The target is uS11, a protein of the small subunit of the bacterial ribosome. The site addressed here was an open face of its β-sheet, together with an edge strand and the neighbouring loops and helices.

Target sequence: MAKKKAKKSIAKGVVYVAATFNNTVITVTDEMGNVISWSSAGALGFKGSKKSTPFAATEAVADAMAKAKENGIKEVGIKVQGPGSGRDTAVKAIGATEGIRVTFLKDITPLPHNGCRPPKKRRV

The starting design was an 87-residue minibinder: SDEAREDFAEAMQEPVHPLKLFGLSKPEGIENFIEGAVEKFRDYFGIESEEKAERFREAMEEHVKNVFSGDPAADEKFEEALKEILQ

Co-folded model of the target and the binder:
Amino acid sequence: MAKKKAKKSIAKGVVYVAATFNNTVITVTDEMGNVISWSSAGALGFKGSKKSTPFAATEAVADAMAKAKENGIKEVGIKVQGPGSGRDTAVKAIGATEGIRVTFLKDITPLPHNGCRPPKKRRV
Amino acid sequence: SDEAREDFAEAMQEPVHPLKLFGLSKPEGIENFIEGAVEKFRDYFGIESEEKAERFREAMEEHVKNVFSGDPAADEKFEEALKEILQ
């Protein structure tokens, strides 16, 4: 009884997609930023350039989302970063997951700004 | 084999960078992340030993800590720990 956590009522979460040139990493959190589940192409055994393929990205999403659904997740926002070729595939795979509704999609990739750094934030 | 160990070490190092990048550092969340890594360790190497799994958990805990603190030797230390566990 005490060994198994009561099923959390975690209906909403955020899926972070880190799609680098070398790998696709999927991390699912609750709304507070606590990791619920994760997976990656590398962790599933894909090697080298195959870690950035659409197929590897699909598999990583399937693995991470299955565990997220076990925790009760029904709605997710998606935050994506990086230019990797598995990026769009991962987003589509999340949206295609049975029982999951996507509420937003946000690209959080740092914007190139003519090579400029973001302005220094100052409080006076 | 050396190749399999090195591939797995890389596979466990790669997801920790996004945790730091996205600021996903809450203790319960990190604990869940590490349990996921332990599960993958068991599956990848066919580990049934609870002792080896616990040693790997401790290695992952230390690795996450080292990465978040900016230790430039974090990856090397993790690779050595994994090698010792799998001897």

All structures and binding outcomes described here were predicted computationally, and none was measured at the bench.

In the starting model, the binder's first helix ran from target Lys47 and Lys51, past Asn23 and Val25, to Tyr16. A loop then passed target Met32 to Asn34, and the second helix returned alongside target Val35 and Trp38. Each mutant was made from the best design so far, which I call the reference, and compared with it.

Judged against the reference, E14Y diminished predicted binding. Binder Glu14, in the first helix, had rested against target Asn23, hydrogen-bonded to it and formed a salt bridge with target Lys51. Tyrosine still lay against Asn23 but made neither polar interaction, suggesting that contact alone was a poor substitute for what the carboxylate offered.

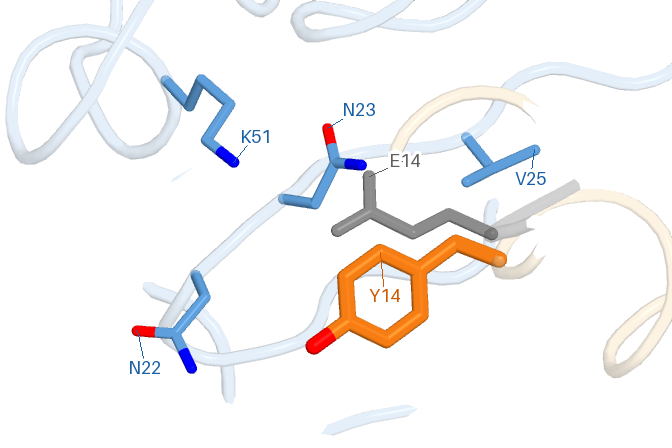
E14Y beside target Asn22, Asn23, Val25 and Lys51, with the old side chain in gray, the new one in orange and target residues in blue. Dashes in these pictures mark polar contacts in a single prediction; the description keeps to bonds found in a majority of the models.

The E10Q mutant was predicted to perform on par with the reference. Binder Glu10, a turn before Glu14, had also paired with target Lys51, whereas the neutral glutamine only grazed it. The bridge from Glu14 to that lysine went too, and binder Lys40 gained a contact with target Ser39. The Lys51 ion pairs therefore seemed to be worth little, as is common where water competes for the charges.

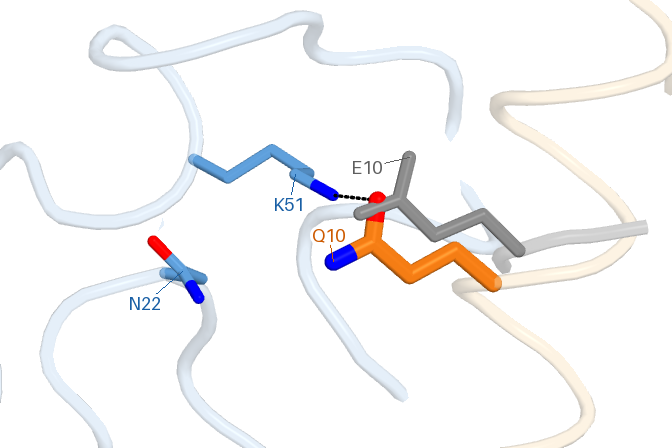
E10Q with target Asn22 and Lys51.

The short version for N32W: likely much worse binding. Binder Asn32, in the second helix, had hydrogen-bonded to the backbone of target Val35. With tryptophan there, the binder could no longer be placed reliably, so there were no new contacts to read. A small amide suits an exposed stretch of backbone, and either losing that bond or having to fit a bulky indole could have been responsible.

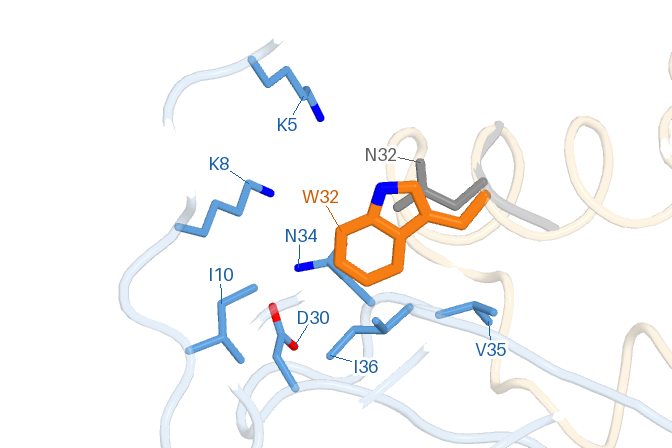
N32W laid onto the earlier design's pose, near target Asp30, Asn34, Val35 and Ile36.

Relative to the reference, E14R weakened the modelled binding. Arginine stayed in contact with target Asn23 but lost the glutamate's hydrogen bond, and it put a positive charge near target Lys51 where there had been a salt bridge. Repulsion may have contributed, although neutral tyrosine had also done worse, so the lost polar interactions were the common thread.

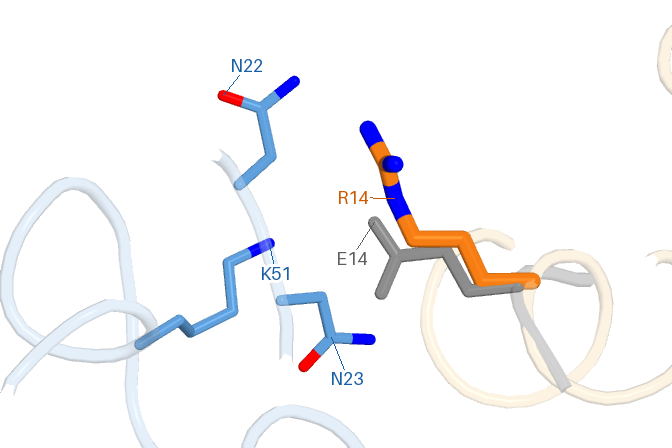
E14R with target Asn22, Asn23 and Lys51.

Against the target, the F22S+G36A+E39R mutant was predicted to perform far worse than the reference. In the binder's first helix, Phe22 had nestled among target Tyr16, Gln81 and Ile108. In the second, Gly36 had brushed target Trp38 and Glu39 had paired with target Lys67. The mutant gave no dependable docking geometry. Removing an aromatic ring, adding a methyl beside Trp38 and reversing a charge were all plausible costs, and they could not be separated.

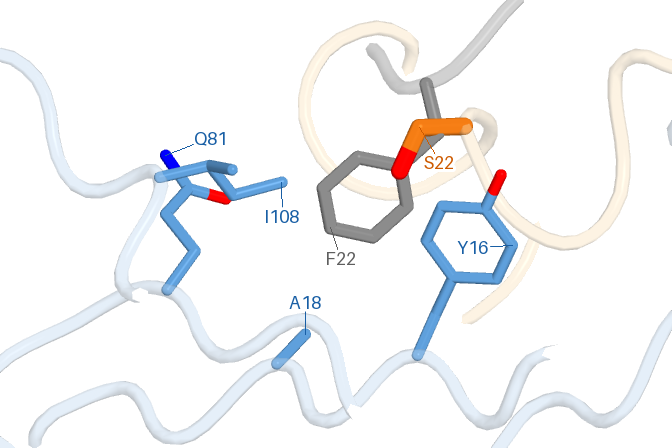
F22S laid onto the earlier design's pose, with target Tyr16, Ala18, Gln81 and Ile108.

For E14D, the short version was likely no change in binding. The shorter aspartate gave up the glutamate's packing against target Asn23 and its bridge to Lys51, yet kept the hydrogen bond to Asn23. Since tyrosine and arginine had kept the packing and lost that bond, I inferred that the hydrogen bond was the valuable part.

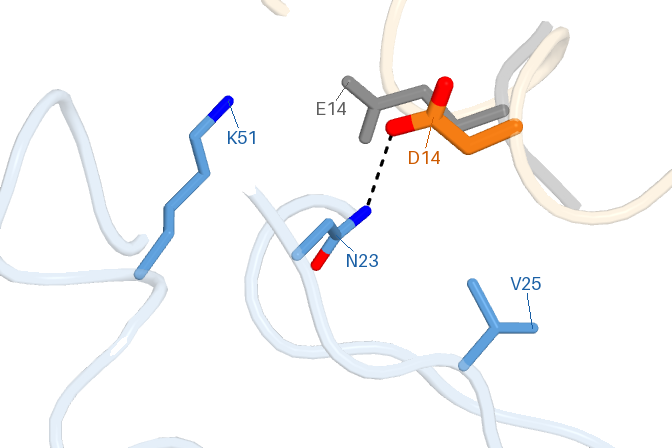
E14D with target Asn23, Val25 and Lys51.

Set against the reference, E14W reduced predicted binding. Tryptophan made none of the glutamate's interactions with target Asn23 or Lys51 and leaned on target Thr20 instead. That new contact apparently did not repay the loss, which again fitted a preference for a compact acid able to hydrogen-bond to Asn23.

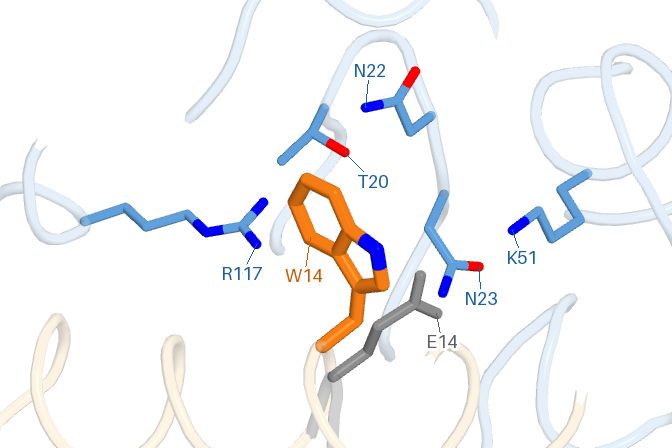
E14W with target Thr20, Asn22, Asn23, Lys51 and Arg117.

The M12Q mutant performed far worse than the reference in the prediction. Binder Met12, in the first helix, had lain against target Trp38 and Ala43, and with glutamine the complex had no trustworthy arrangement. The two side chains are similar in size, so the likely problem was polarity: an amide is costly to strip of water and press against an indole and a methyl group.

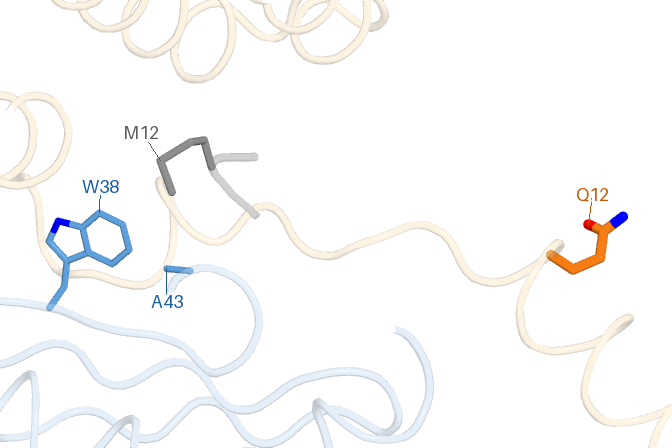
M12Q laid onto the earlier design's pose, with target Trp38 and Ala43.

The verdict on A11R+L19P+F22Y: likely much worse binding. All three changes fell in the binder's first helix, where Ala11 had sat against target Gly42, Leu19 had skimmed target Thr27 and Val35, and Phe22 had occupied the patch around target Tyr16. The mutant's position on the target was too uncertain to interpret. Proline could have disrupted the helix, arginine could have crowded a close approach, or the tyrosine hydroxyl could have fitted badly, but none was tested alone.

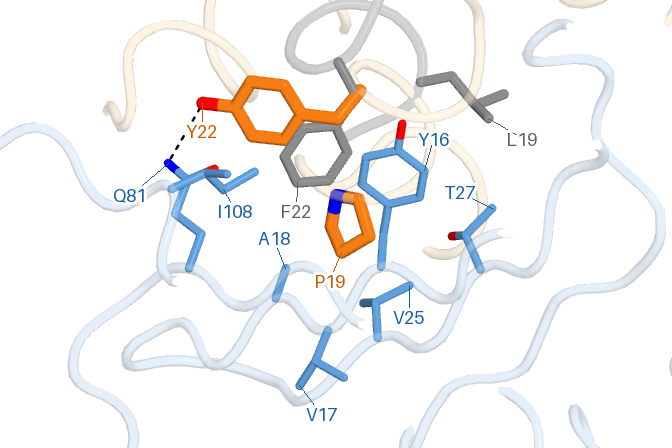
F22Y and L19P with target Tyr16, Ala18, Val25, Thr27, Gln81 and Ile108.

Judged against the reference, L21Y left predicted binding essentially unchanged. Binder Leu21, late in the first helix, had only just reached target Gln81, and the larger tyrosine settled against it. The added contact brought no evident benefit, as might be expected for a ring meeting a polar side chain at the rim of an interface.

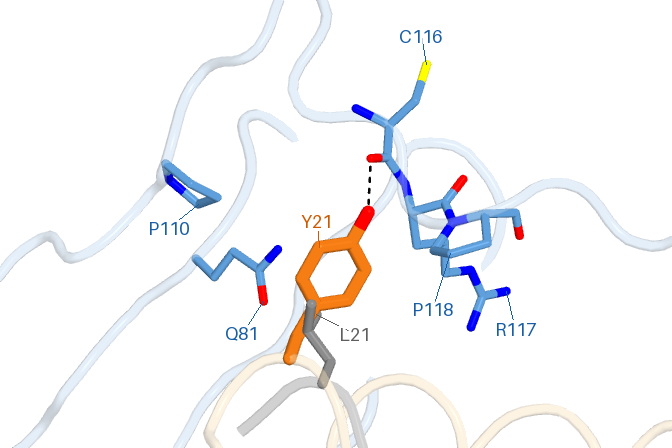
L21Y with target Gln81, Pro110, Cys116, Arg117 and Pro118.

Against the target, the P18A mutant was predicted to perform better, and it became the reference. Binder Pro18 had contacted target Ala18 and Val25 on the sheet. The new alanine scarcely met either, while binder Pro15 came to rest on Val25. That exchange of contacts did not obviously explain the gain. Proline lacks the amide hydrogen needed within a helix, so replacing it may have let the first helix sit more comfortably.

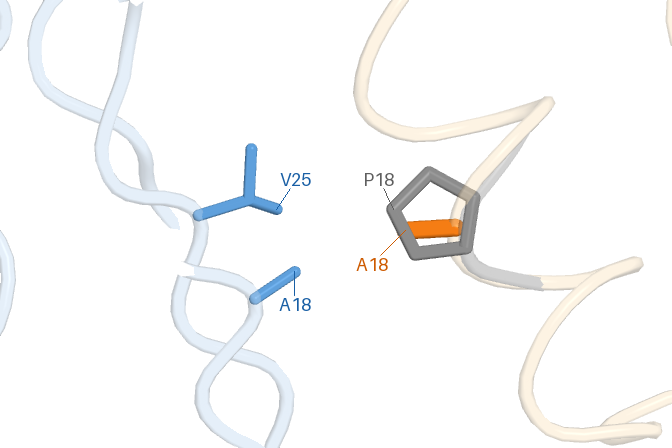
Binder change P18A with target Ala18 and Val25.

The short version for F33M: likely worse binding. Binder Phe33, in the second helix, had covered both target Val35 and Trp38, with its backbone hydrogen-bonded to Trp38. Methionine preserved the Trp38 interactions but let go of Val35. Elsewhere, binder Pro15 left target Val25, binder Lys26 lost a hydrogen bond to target Met32, and binder Lys40 lost its bridge to target Asp63. The broad, rigid ring probably seated the binder in a way that a flexible chain could not.

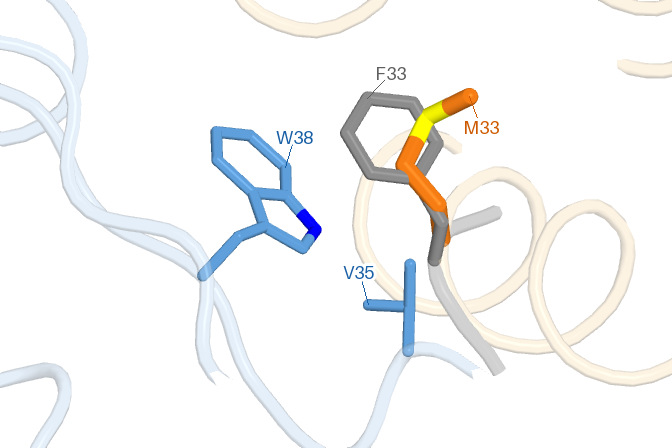
F33M with target Val35 and Trp38.

Compared with the reference, K26E made no real difference to computed binding. Lys26, in the binder's loop, had hydrogen-bonded to the backbone of target Met32 and touched target Asn34. Glutamate kept only the Asn34 contact. Tolerance of a full charge reversal suggested that neither the charge nor that bond contributed much.

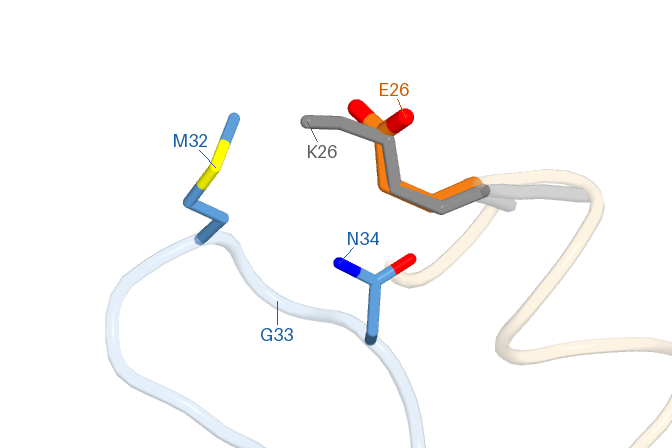
K26E with target Met32, Gly33 and Asn34.

The A11L+M12Y+G29H mutant was predicted to fare far worse than the reference. Binder Leu11 met target Ala43 where alanine had met Gly42, and Tyr12 took over the methionine's contact with target Trp38. In the second helix, Gly29 had lightly touched target Asn34 and Val35, whereas His29 lay against Gly33 and made a main-chain hydrogen bond with Val35. Meanwhile binder Asp7 and Leu24 lost their packing against target Lys47 and Thr29, respectively, and Lys26 lost its bond to target Met32. The larger side chains may together have shifted the binder, though no single one could be blamed.

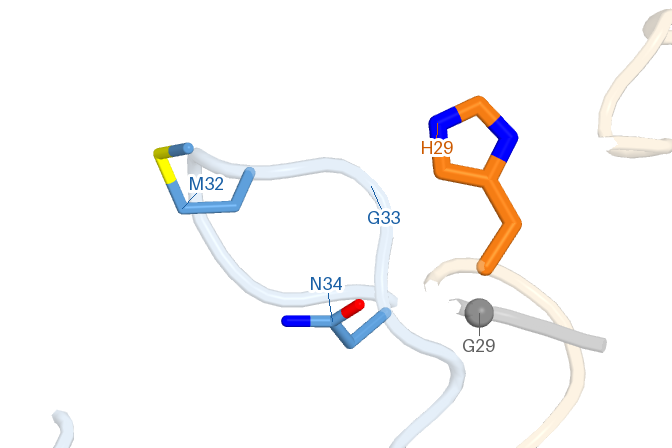
G29H with target Met32, Gly33 and Asn34, the old binder laid onto the new pose.

Judged against the reference, Y44R improved predicted binding, and it was carried forward alongside P18A. Binder Tyr44, in the second helix, had made no consistent contact with the target. Arginine hydrogen-bonded to the backbone of target Gly42 and Ala43 in a short helix. Its long reach and donor-rich guanidinium suit exposed carbonyl oxygens, which probably turned an idle position into an extra anchor.

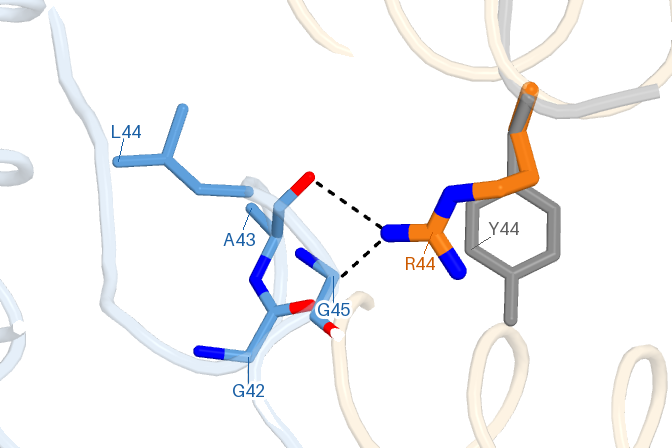
Y44R with target Gly42, Ala43, Leu44 and Gly45.

In the model, the L21E mutant performed about as well as the reference and was not kept. Binder Leu21 by now rested against target Gln81, and glutamate retained that contact while adding a hydrogen bond. Binder Lys40 also gained a bond to the backbone of target Trp38, while binder Asp7 lost its packing against target Lys47. With tyrosine and glutamate both neutral in effect, position 21 looked permissive.

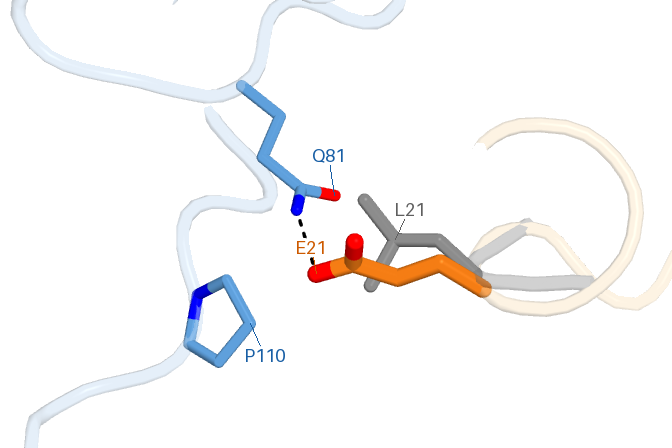
L21E with target Gln81 and Pro110.

The short version for P15Q+G36Q+K40L: likely better binding, and all three changes were kept. Binder Pro15 had contacted target Val25 and Trp38. Gln15 stayed against Trp38 and hydrogen-bonded to target Thr27 and the backbone of Ile26. Where binder Gly36 had hardly reached Trp38, Gln36 lay against it and bonded to the backbone of target Ile36. Binder Leu40 kept the lysine's contact with Trp38 but gave up target Ala43 and the bridge to Asp63.

Around them, binder Phe22 gained target Val17, binder Ala37 gained Trp38, and binder Leu24 exchanged target Gly33 for Thr27. Glutamine can lay its methylenes on a ring while its amide bonds to a strand, and leucine is a natural neighbour for an indole. Those features and the removal of another helical proline could all have helped, so the credit belonged to the set.

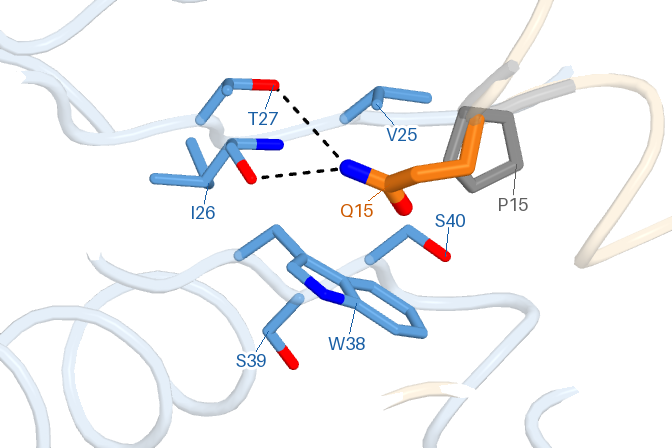
P15Q with target Val25, Ile26, Thr27, Trp38, Ser39 and Ser40.

The best design overall was P15Q+P18A+G36Q+K40L+Y44R, which had a confidently modelled interface and was predicted to bind far better than the start.

Final sequence: SDEAREDFAEAMQEQVHALKLFGLSKPEGIENFIEQAVELFRDRFGIESEEKAERFREAMEEHVKNVFSGDPAADEKFEEALKEILQ

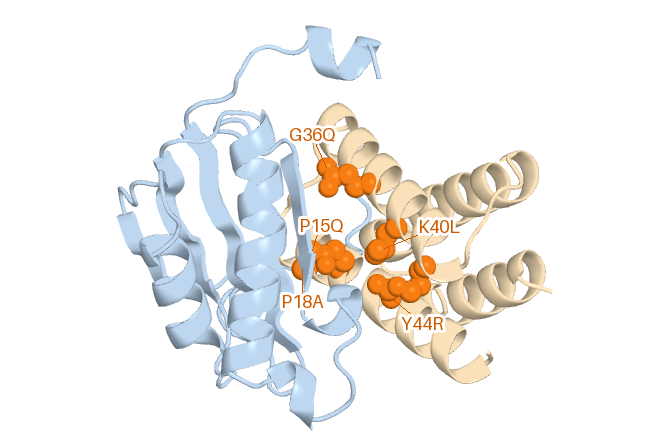
The whole final complex, with the target in pale blue, the binder in pale orange and side chains that differ from the start as orange spheres.

Taken together, the predictions favored a binder that surrounded target Trp38 with nonpolar surface. Binder Met12 and Phe33 had the clearest support, with a hydrophobic side chain preferred at the first and an aromatic ring at the second. Gln15, Gln36, Ala37 and Leu40 completed that enclosure. Binder Phe22 and Leu24 covered a second patch around target Tyr16, and small Ala11 fitted against target Gly42 and Ala43, although none of these three was changed in isolation.

Around that core, the predictions favored well-placed hydrogen bonds, often to the target's backbone. On the binder, that meant glutamate or aspartate at 14 for target Asn23, asparagine at 32 for target Val35, and arginine at 44 for target Ala43. Glutamines at 15 and 36 reached the strands, with support only as a group with Leu40, and alanine was preferred to proline at 18. Binder positions 10, 21 and 26 tolerated the changes tried, and the salt bridges to target Lys51 appeared dispensable. The changes to avoid, by these predictions, were an aromatic or positive residue at 14, a polar amide at 12, a bulky ring at 32, loss of the ring at 33, and enlarging 11, 12 and 29 together.